The target is a SnoaL-like domain protein from Vibrio: MDNQTIALNALQVLLTNPEFDVAEIEQYFAPSYRQTVNGLELGYDEFVAHVAKLKEDTKNRRVAILACAAEGEHVFTHHQVSADKADGDSVKFEILAHFTLFEGKIVRCQELTRMIQGQAQDEDLGSRH

The starting nanobody, numbered sequentially rather than by an antibody scheme: EVQLVESGGGLVQPGRSLTLSCAASGFLSSTDVVGWYRQAPGKQRELVAAILRSSTYYADSVKGRFTISRDNAKNSIYLQMNSLRPEDTALYYCARFLLGLFALLVDVWGQGTQVTVSS

A model of the two together, with the target as the first chain:
């Protein structure tokens, strides 16, 4: 399985499976995994905890791949993620991600992400959502 | 259930400093990501600073001037803002958010505290 397919499968599996399963993380990610999201860095244990919490707090997660490119052990994606929150509101994010793989496992992801639909958007100054 | 309450905003002259505080009520895990957003008039909210354990993020526009810190014993988050400029004028929000491979999802917002930097 090539590196592009591994990265895209990891996105699809982790996002869309309704239940949290640590075995899926172990399948795609090395224990040395480190992630950076908008400059904030987290290690493997933090990543596992955040995936579990995301699946607990959201439903109907969907991913749309807008573009993908690979070069050697590097995979770059432009994708969107949509989800429904427990309160009924929907959220949507736009992501640029850079995966690095080693021996068929993801060892690093650097991503820029922003919410493009959801509670973080504000229709007026100083308002709550 | 967690609630976030900001304080410390106000009117200050350019070049001065302010410290914003955010008190969390309820459970705030050591693996929670917390941070500060701001929204200037007519602009979208932007992430200013965030912290997870000892890892920190700062927007380029505030790097070197602002410092985020967290006191787990007091269940509180701080933003030290030095060398304030008029463009720092905004409503500042404390937030808790989830991070992952896929998204930066704000889970909890505070109500905001106004910072106005003006002569």
């Amino acid at each position: 399985m090539d590196n592009q397919t591994i990265a895209l499968n990891a996105l699809q599996v982790l996002l869309t499976n309704p239940e949290f399963d640590v075995a899926e993380i172990e399948q795609y990610f090395a224990p040395s995994y480190r992630q950076t999201v908008n400059g904030l860095e987290l290690g493997y244990d933090e990543f596992v905890a955040h995936v579990a919490k995301l699946k607990e707090d959201t439903k109907n997660r969907r991913v749309a791949i807008l573009a993908c490119a690979a070069e050697g052990e590097h995979v770059f994606t432009h994708h969107q993620v949509s989800a429904d929150k427990a309160d009924g509101d929907s959220v949507k994010f736009e992501i640029l991600a850079h995966f690095t793989l080693f021996e068929g496992k993801i060892v690093r992801c650097q991503e820029l992400t922003r919410m493009i639909q959801g509670q973080a958007q504000d229709e007026d100054l100083g308002s709550r959502h | 259930e967690v609630q976030l309450v900001e304080s410390g905003g106000g009117l200050v002259q350019p070049g001065r400093s302010l410290t914003l505080s955010c008190a969390a009520s309820g459970f705030l895990s050591s693996t929670d990501v917390v941070g500060w957003y701001r929204q200037a008039p007519g602009k979208q909210r932007e992430l200013v600073a965030a912290i997870l354990r000892s890892s920190t993020y700062y927007a380029d526009s505030v790097k070197g001037r602002f410092t985020i810190s967290r006191d787990n014993a007091k269940n509180s988050i701080y933003l030290q803002m030095n060398s304030l400029r008029p463009e720092d004028t905004a409503l500042y929000y404390c937030a808790r958010f989830l991070l992952g491979l896929f998204a930066l999802l704000v889970d909890v917002w505070g109500q905001g505290t106004q910072v106005t930097v003006s002569s």

Nothing here was measured; all structures and effects on binding are computed predictions.

## Variant 1: L52S

With L52S in CDR2, the nanobody is predicted to bind far better. Leu52 rests against the target's Leu40, Leu42 and Glu46, whereas serine hydrogen-bonds to the backbone of target Glu41. The pose shifts, and the binder's Arg53 and Ser54 gain hydrogen bonds too. A small polar residue probably lets the loop settle against this target strand. L52S is carried forward.

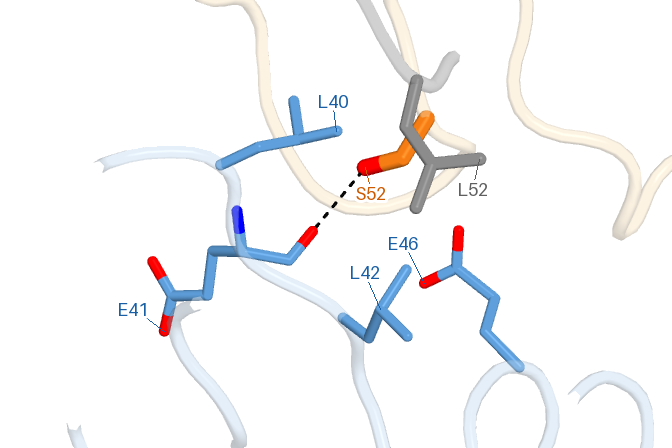
L52S, with the old side chain in gray, the new in orange, and target Leu40, Glu41, Leu42 and Glu46 in blue. The close-ups each come from a single predicted structure, whose polar contacts are dashed; the text goes by what most predictions agree on, which may be fewer bonds.

## Variant 2: Y57F

Y57F, also in CDR2, leaves predicted binding about the same and is not kept. Tyr57 lies against the target's Gly39 and Leu40, while phenylalanine retains only Gly39. The hydroxyl appears to add little.

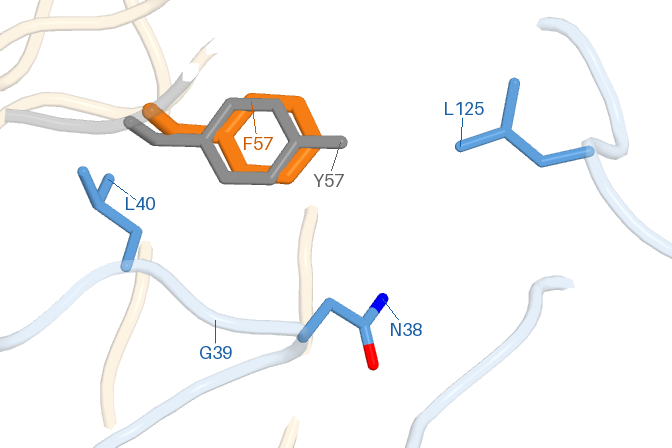
Y57F beside target Asn38, Gly39 and Leu40.

## Variant 3: F102Y

The CDR3 mutation F102Y is computed to be roughly neutral. Either ring touches the target's Leu15, Leu54 and Val81, and tyrosine also reaches target Arg61. This hydrophobic patch seems to accept a hydroxyl without rewarding it, so Phe102 stays.

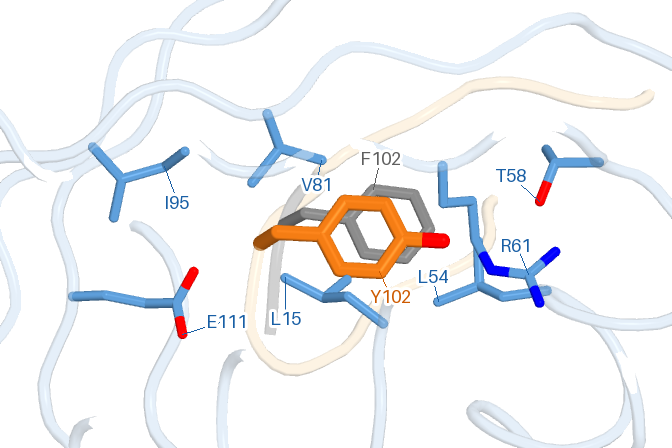
F102Y among target Leu15, Leu54, Arg61 and Val81.

## Variant 4: S55I

S55I in CDR2 is predicted to bind far worse and is dropped. Ser55 touches target Glu41 and hydrogen-bonds to its backbone. Isoleucine is bulkier and has no hydroxyl to make that bond, a plausible cause, though the variant cannot be placed reliably enough to describe its contacts.

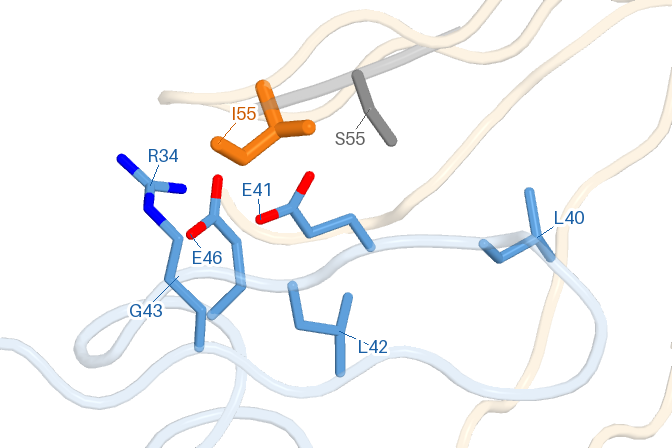
S55I near target Arg34, Glu41 and Leu42.

## Variant 5: T31I

In CDR1, T31I makes little predicted difference and is set aside. Isoleucine loses threonine's contact with target Glu46 but still touches target Ala49. The hydrogen bond to target His50 survives, as it comes from the binder's backbone and needs no side-chain hydroxyl.

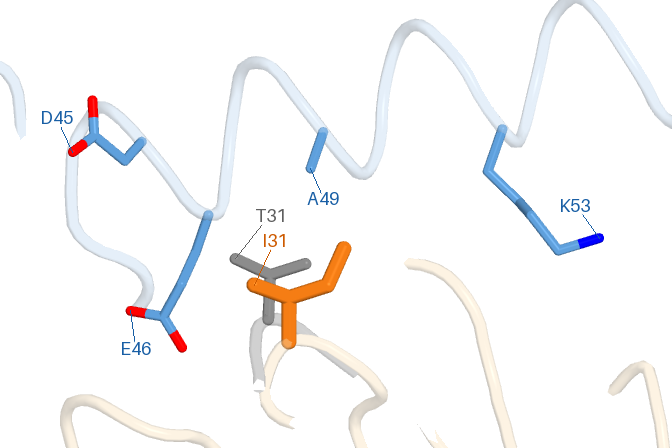
T31I facing target Asp45, Glu46, Ala49 and Lys53.

## Variant 6: V33W and V106N

Together, V33W in CDR1 and V106N in CDR3 are computed to be strongly unfavorable. Val33 sits against the target's Leu40 and His50, while tryptophan meets its Glu41 and Leu42. The pose shifts, and binder Ser52 and Arg53 lose their earlier hydrogen bonds, although Ser52 finds target Glu46. Val106 only grazes the target, and asparagine makes no lasting contact. Crowding by tryptophan is a likely explanation, but the pair does not isolate it. Neither mutation is kept.

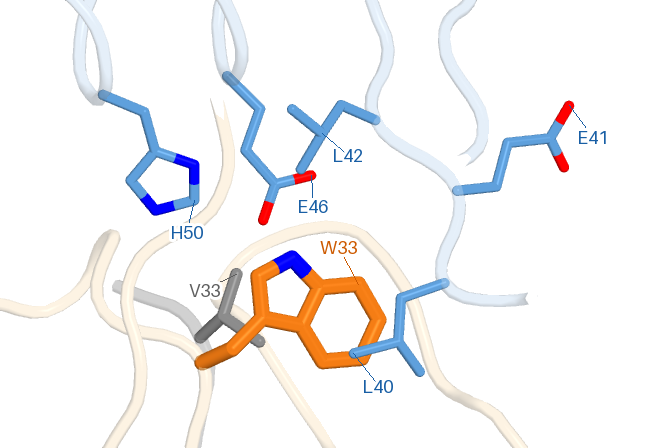
V33W with target Leu40, Glu41, Leu42 and His50.

## Variant 7: L101W and F102N

The CDR3 pair L101W and F102N is predicted to bind worse and is discarded. Leu101 nestles among the target's Leu11, Leu14, Phe29 and Phe47. Tryptophan keeps these partners, reaches others and hydrogen-bonds to target Tyr33. Asn102 gives up phenylalanine's hydrophobic patch and bonds to target His79 and Glu111. Burying polar groups means stripping away their water, so the new bonds may not repay the lost packing, but either mutation could be responsible.

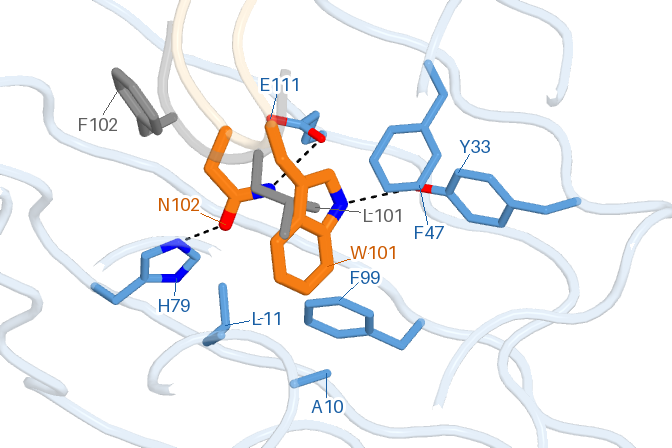
L101W and F102N among target Leu11, Tyr33, Phe47, His79 and Glu111.

## Variant 8: A103G

A103G in CDR3 is computed to be favorable and joins L52S in the best design so far. Alanine leans on target Phe93, which glycine only brushes. In exchange, binder Leu101 reaches target Cys109, and binder Phe102 reaches target Ser82 and Ala83. Glycine's backbone freedom may let these neighbors seat more fully, outweighing a lost hydrogen bond from binder Gly100 to target Gln35.

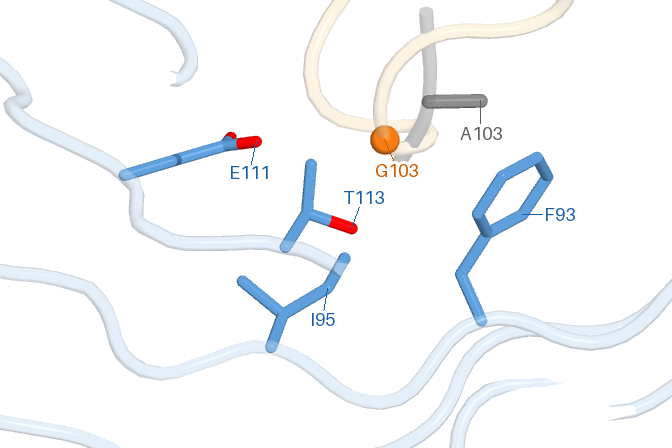
A103G beside target Phe93, Ile95, Glu111 and Thr113.

## Variant 9: L99I

Predicted binding is essentially unchanged by L99I in CDR3. Both isomers touch the target's Val37 and Leu42 and make a backbone hydrogen bond to its His50, suggesting that the branch point matters little here. Leu99 stays.

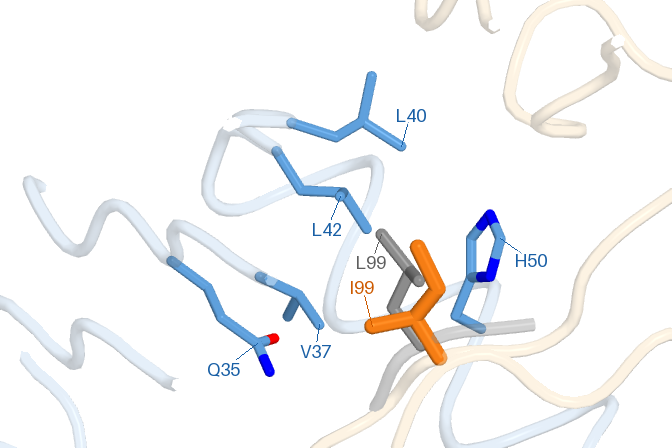
L99I against target Val37, Leu42 and His50.

## Variant 10: L99M and G100Q

Combining L99M and G100Q in CDR3 gives a variant predicted to bind worse. Methionine keeps the target's Val37 and His50 but trades its Leu42 for Leu40. Glutamine presses on target Leu54, which glycine only skims, and binder Leu101 changes partners. A side chain at position 100 may displace the loop, though methionine's share cannot be separated. Both mutations are dropped.

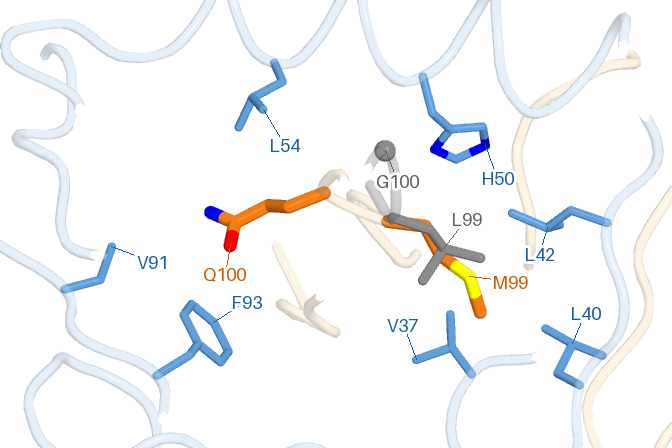
L99M and G100Q with target Val37, Leu40, His50 and Leu54.

## Variant 11: Y57F

Made now in the design carrying Gly103, Y57F is again computed to be about neutral. As before, the ring keeps target Gly39 and loses target Leu40. A new hydrogen bond from binder Ser54 to target Arg34 brings no evident net gain, and Tyr57 remains.

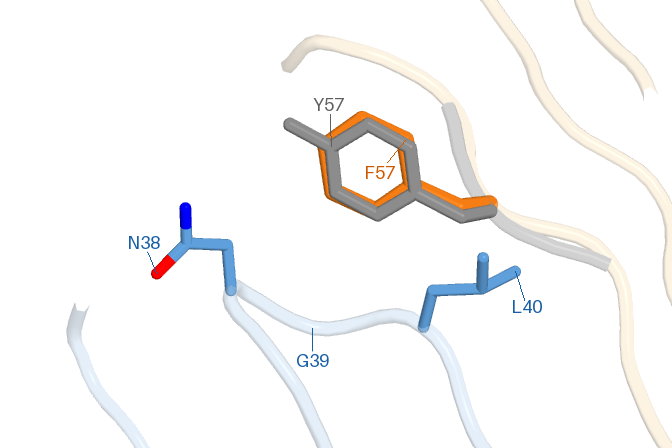
Y57F next to target Asn38, Gly39 and Leu40.

## Variant 12: S29N

S29N in CDR1 is predicted to bind about as well as the best design so far and is not adopted. Serine is just within reach of target Lys53, and asparagine has no stable partner. Binder Asp32 also loses its salt bridge to that lysine, which hints that the bridge contributes little.

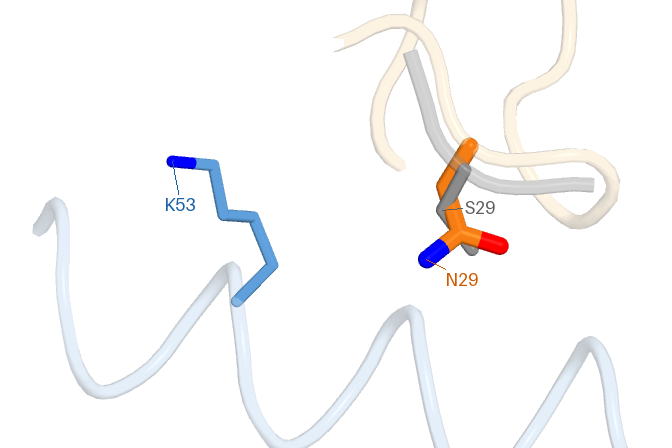
S29N near target Lys53.

## Variant 13: F102L

F102L in CDR3 has no clear effect on predicted binding and is not kept. Leucine holds on to the target's Leu54, Val81 and Phe93 but misses its Leu15, Ser82, Ala83 and Val91. Hydrophobic character seems to matter more here than an aromatic ring.

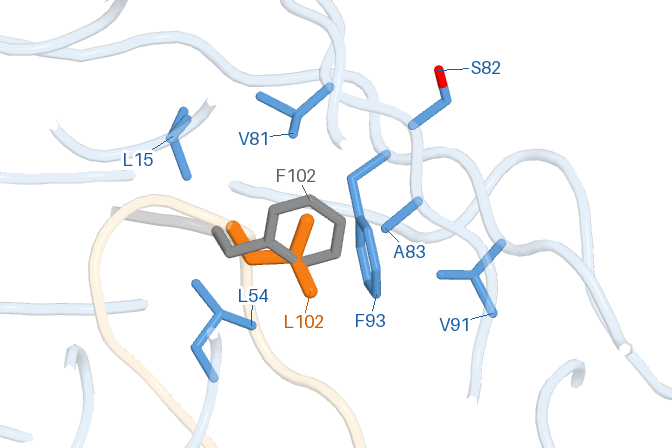
F102L among target Leu15, Leu54, Val81 and Phe93.

## Variant 14: T31R and F97R

T31R in CDR1 with F97R in CDR3 is computed to be unfavorable. Arg31 keeps threonine's contacts and adds a salt bridge to target Asp45. Phe97 rests on target Leu40, while Arg97 only skims it and target His50. An unpaired charge beside that hydrophobic surface may be costly, but neither mutation is tested alone. Both are left behind.

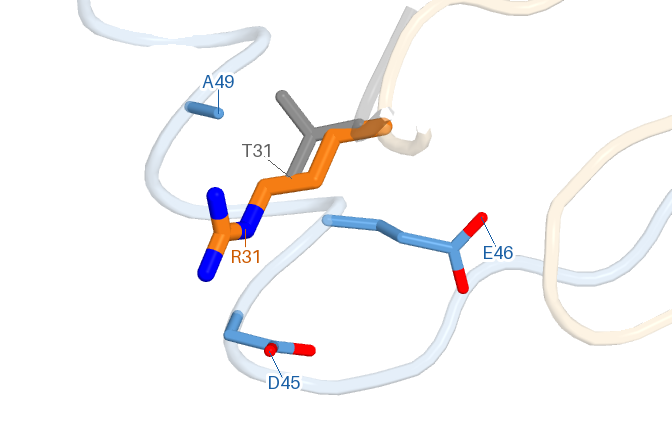
T31R facing target Asp45, Glu46 and Ala49.

## Variant 15: L99K

With L99K in CDR3, the nanobody is predicted to bind far worse, so leucine is retained. Lysine leaves the target's Val37 and Leu42, loses the backbone hydrogen bond, and lies against target His50 and Lys53. Its charge probably cannot be accommodated in the nonpolar site that leucine and isoleucine fill.

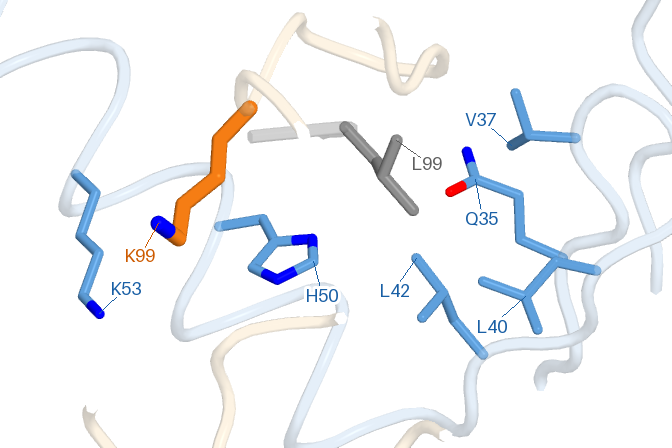
L99K with target Val37, Leu42, His50 and Lys53.

## Variant 16: G100R

G100R in CDR3 is computed to be highly unfavorable and is rejected. Glycine lies close to the target's Leu15, Phe47, Val51 and Leu54. Arginine instead forms a salt bridge with target Asp57, the pose moves, and binder Leu99 loses target Val37. The original spot seems too tight and nonpolar for a long charged side chain.

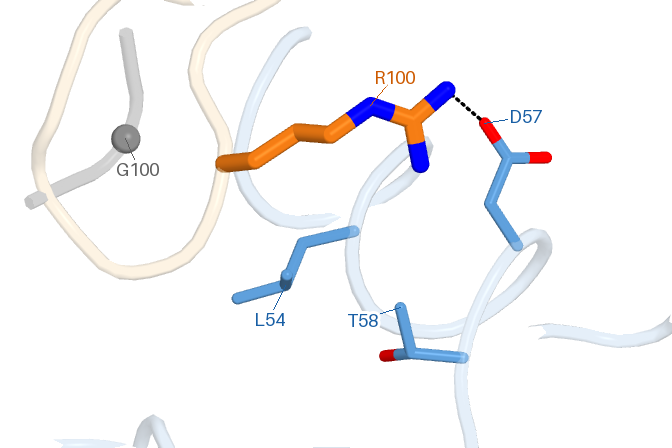
G100R, with the old binder laid onto the new pose, near target Leu54, Asp57 and Thr58.

## Variant 17: F97I and F102M

The variant with F97I and F102M, both in CDR3, is predicted to bind better, and both are kept. Ile97 gives up target Leu40 and only brushes target His50. Met102 retains phenylalanine's partners except target Val91. Elsewhere, binder Ser54 exchanges its hydrogen bond to target Gly43 for bonds to target Arg34 and Glu41. Flexible methionine may fit the patch more comfortably, but the contacts do not clearly explain the gain, and neither mutation can be credited alone.

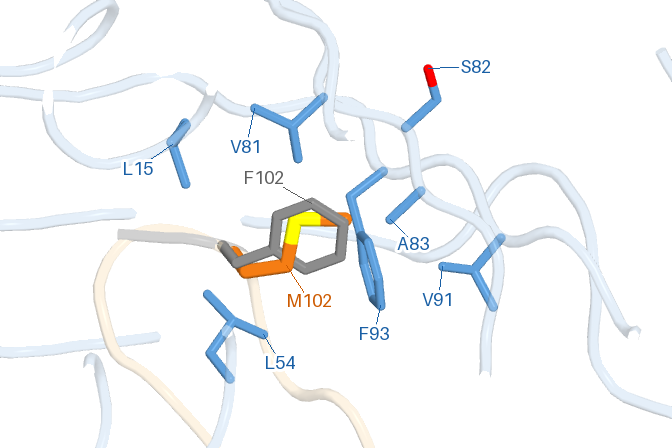
F102M among target Leu15, Leu54, Val81, Ala83 and Phe93.

## What this target wants

The best design overall carries L52S, F97I, F102M and A103G and is predicted to bind far better than the start: EVQLVESGGGLVQPGRSLTLSCAASGFLSSTDVVGWYRQAPGKQRELVAAISRSSTYYADSVKGRFTISRDNAKNSIYLQMNSLRPEDTALYYCARILLGLMGLLVDVWGQGTQVTVSS

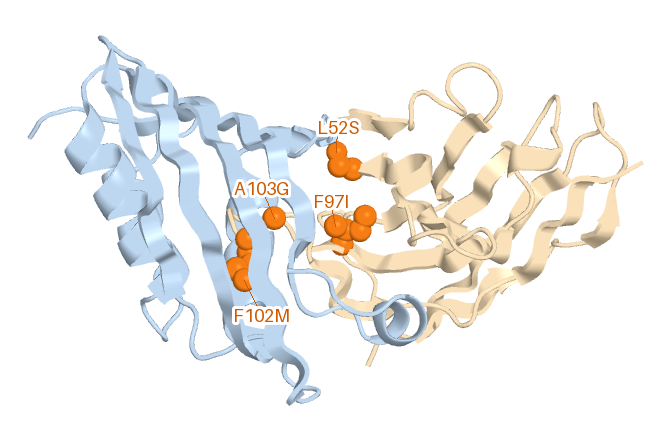
The final complex, with the target in pale blue, the binder in pale orange and the side chains that differ from the start as orange spheres.

The predictions favor small hydrogen-bonding side chains in CDR2, where Ser52, Ser54 and Ser55 all bond to the backbone of target Glu41. In CDR3 they favor hydrophobic ones: leucine or isoleucine at 99 against target Val37 and Leu42, leucine at 101 against target Leu11 and Phe47, and methionine or another sizeable hydrophobic residue at 102 against target Leu54, Val81 and Phe93. Glycine is preferred at binder positions 100 and 103, probably because it lets those side chains settle.

Binder positions 29, 31 and 57 tolerate the uncharged replacements tried. The predictions argue most strongly against isoleucine at 55 and positive charge at 99 or 100. Paired mutations also cast doubt on tryptophan at 33 or 101, arginine at 97 and asparagine at 102. On this target, an added salt bridge or hydrogen bond does not appear to make up for disturbing the fit of either loop.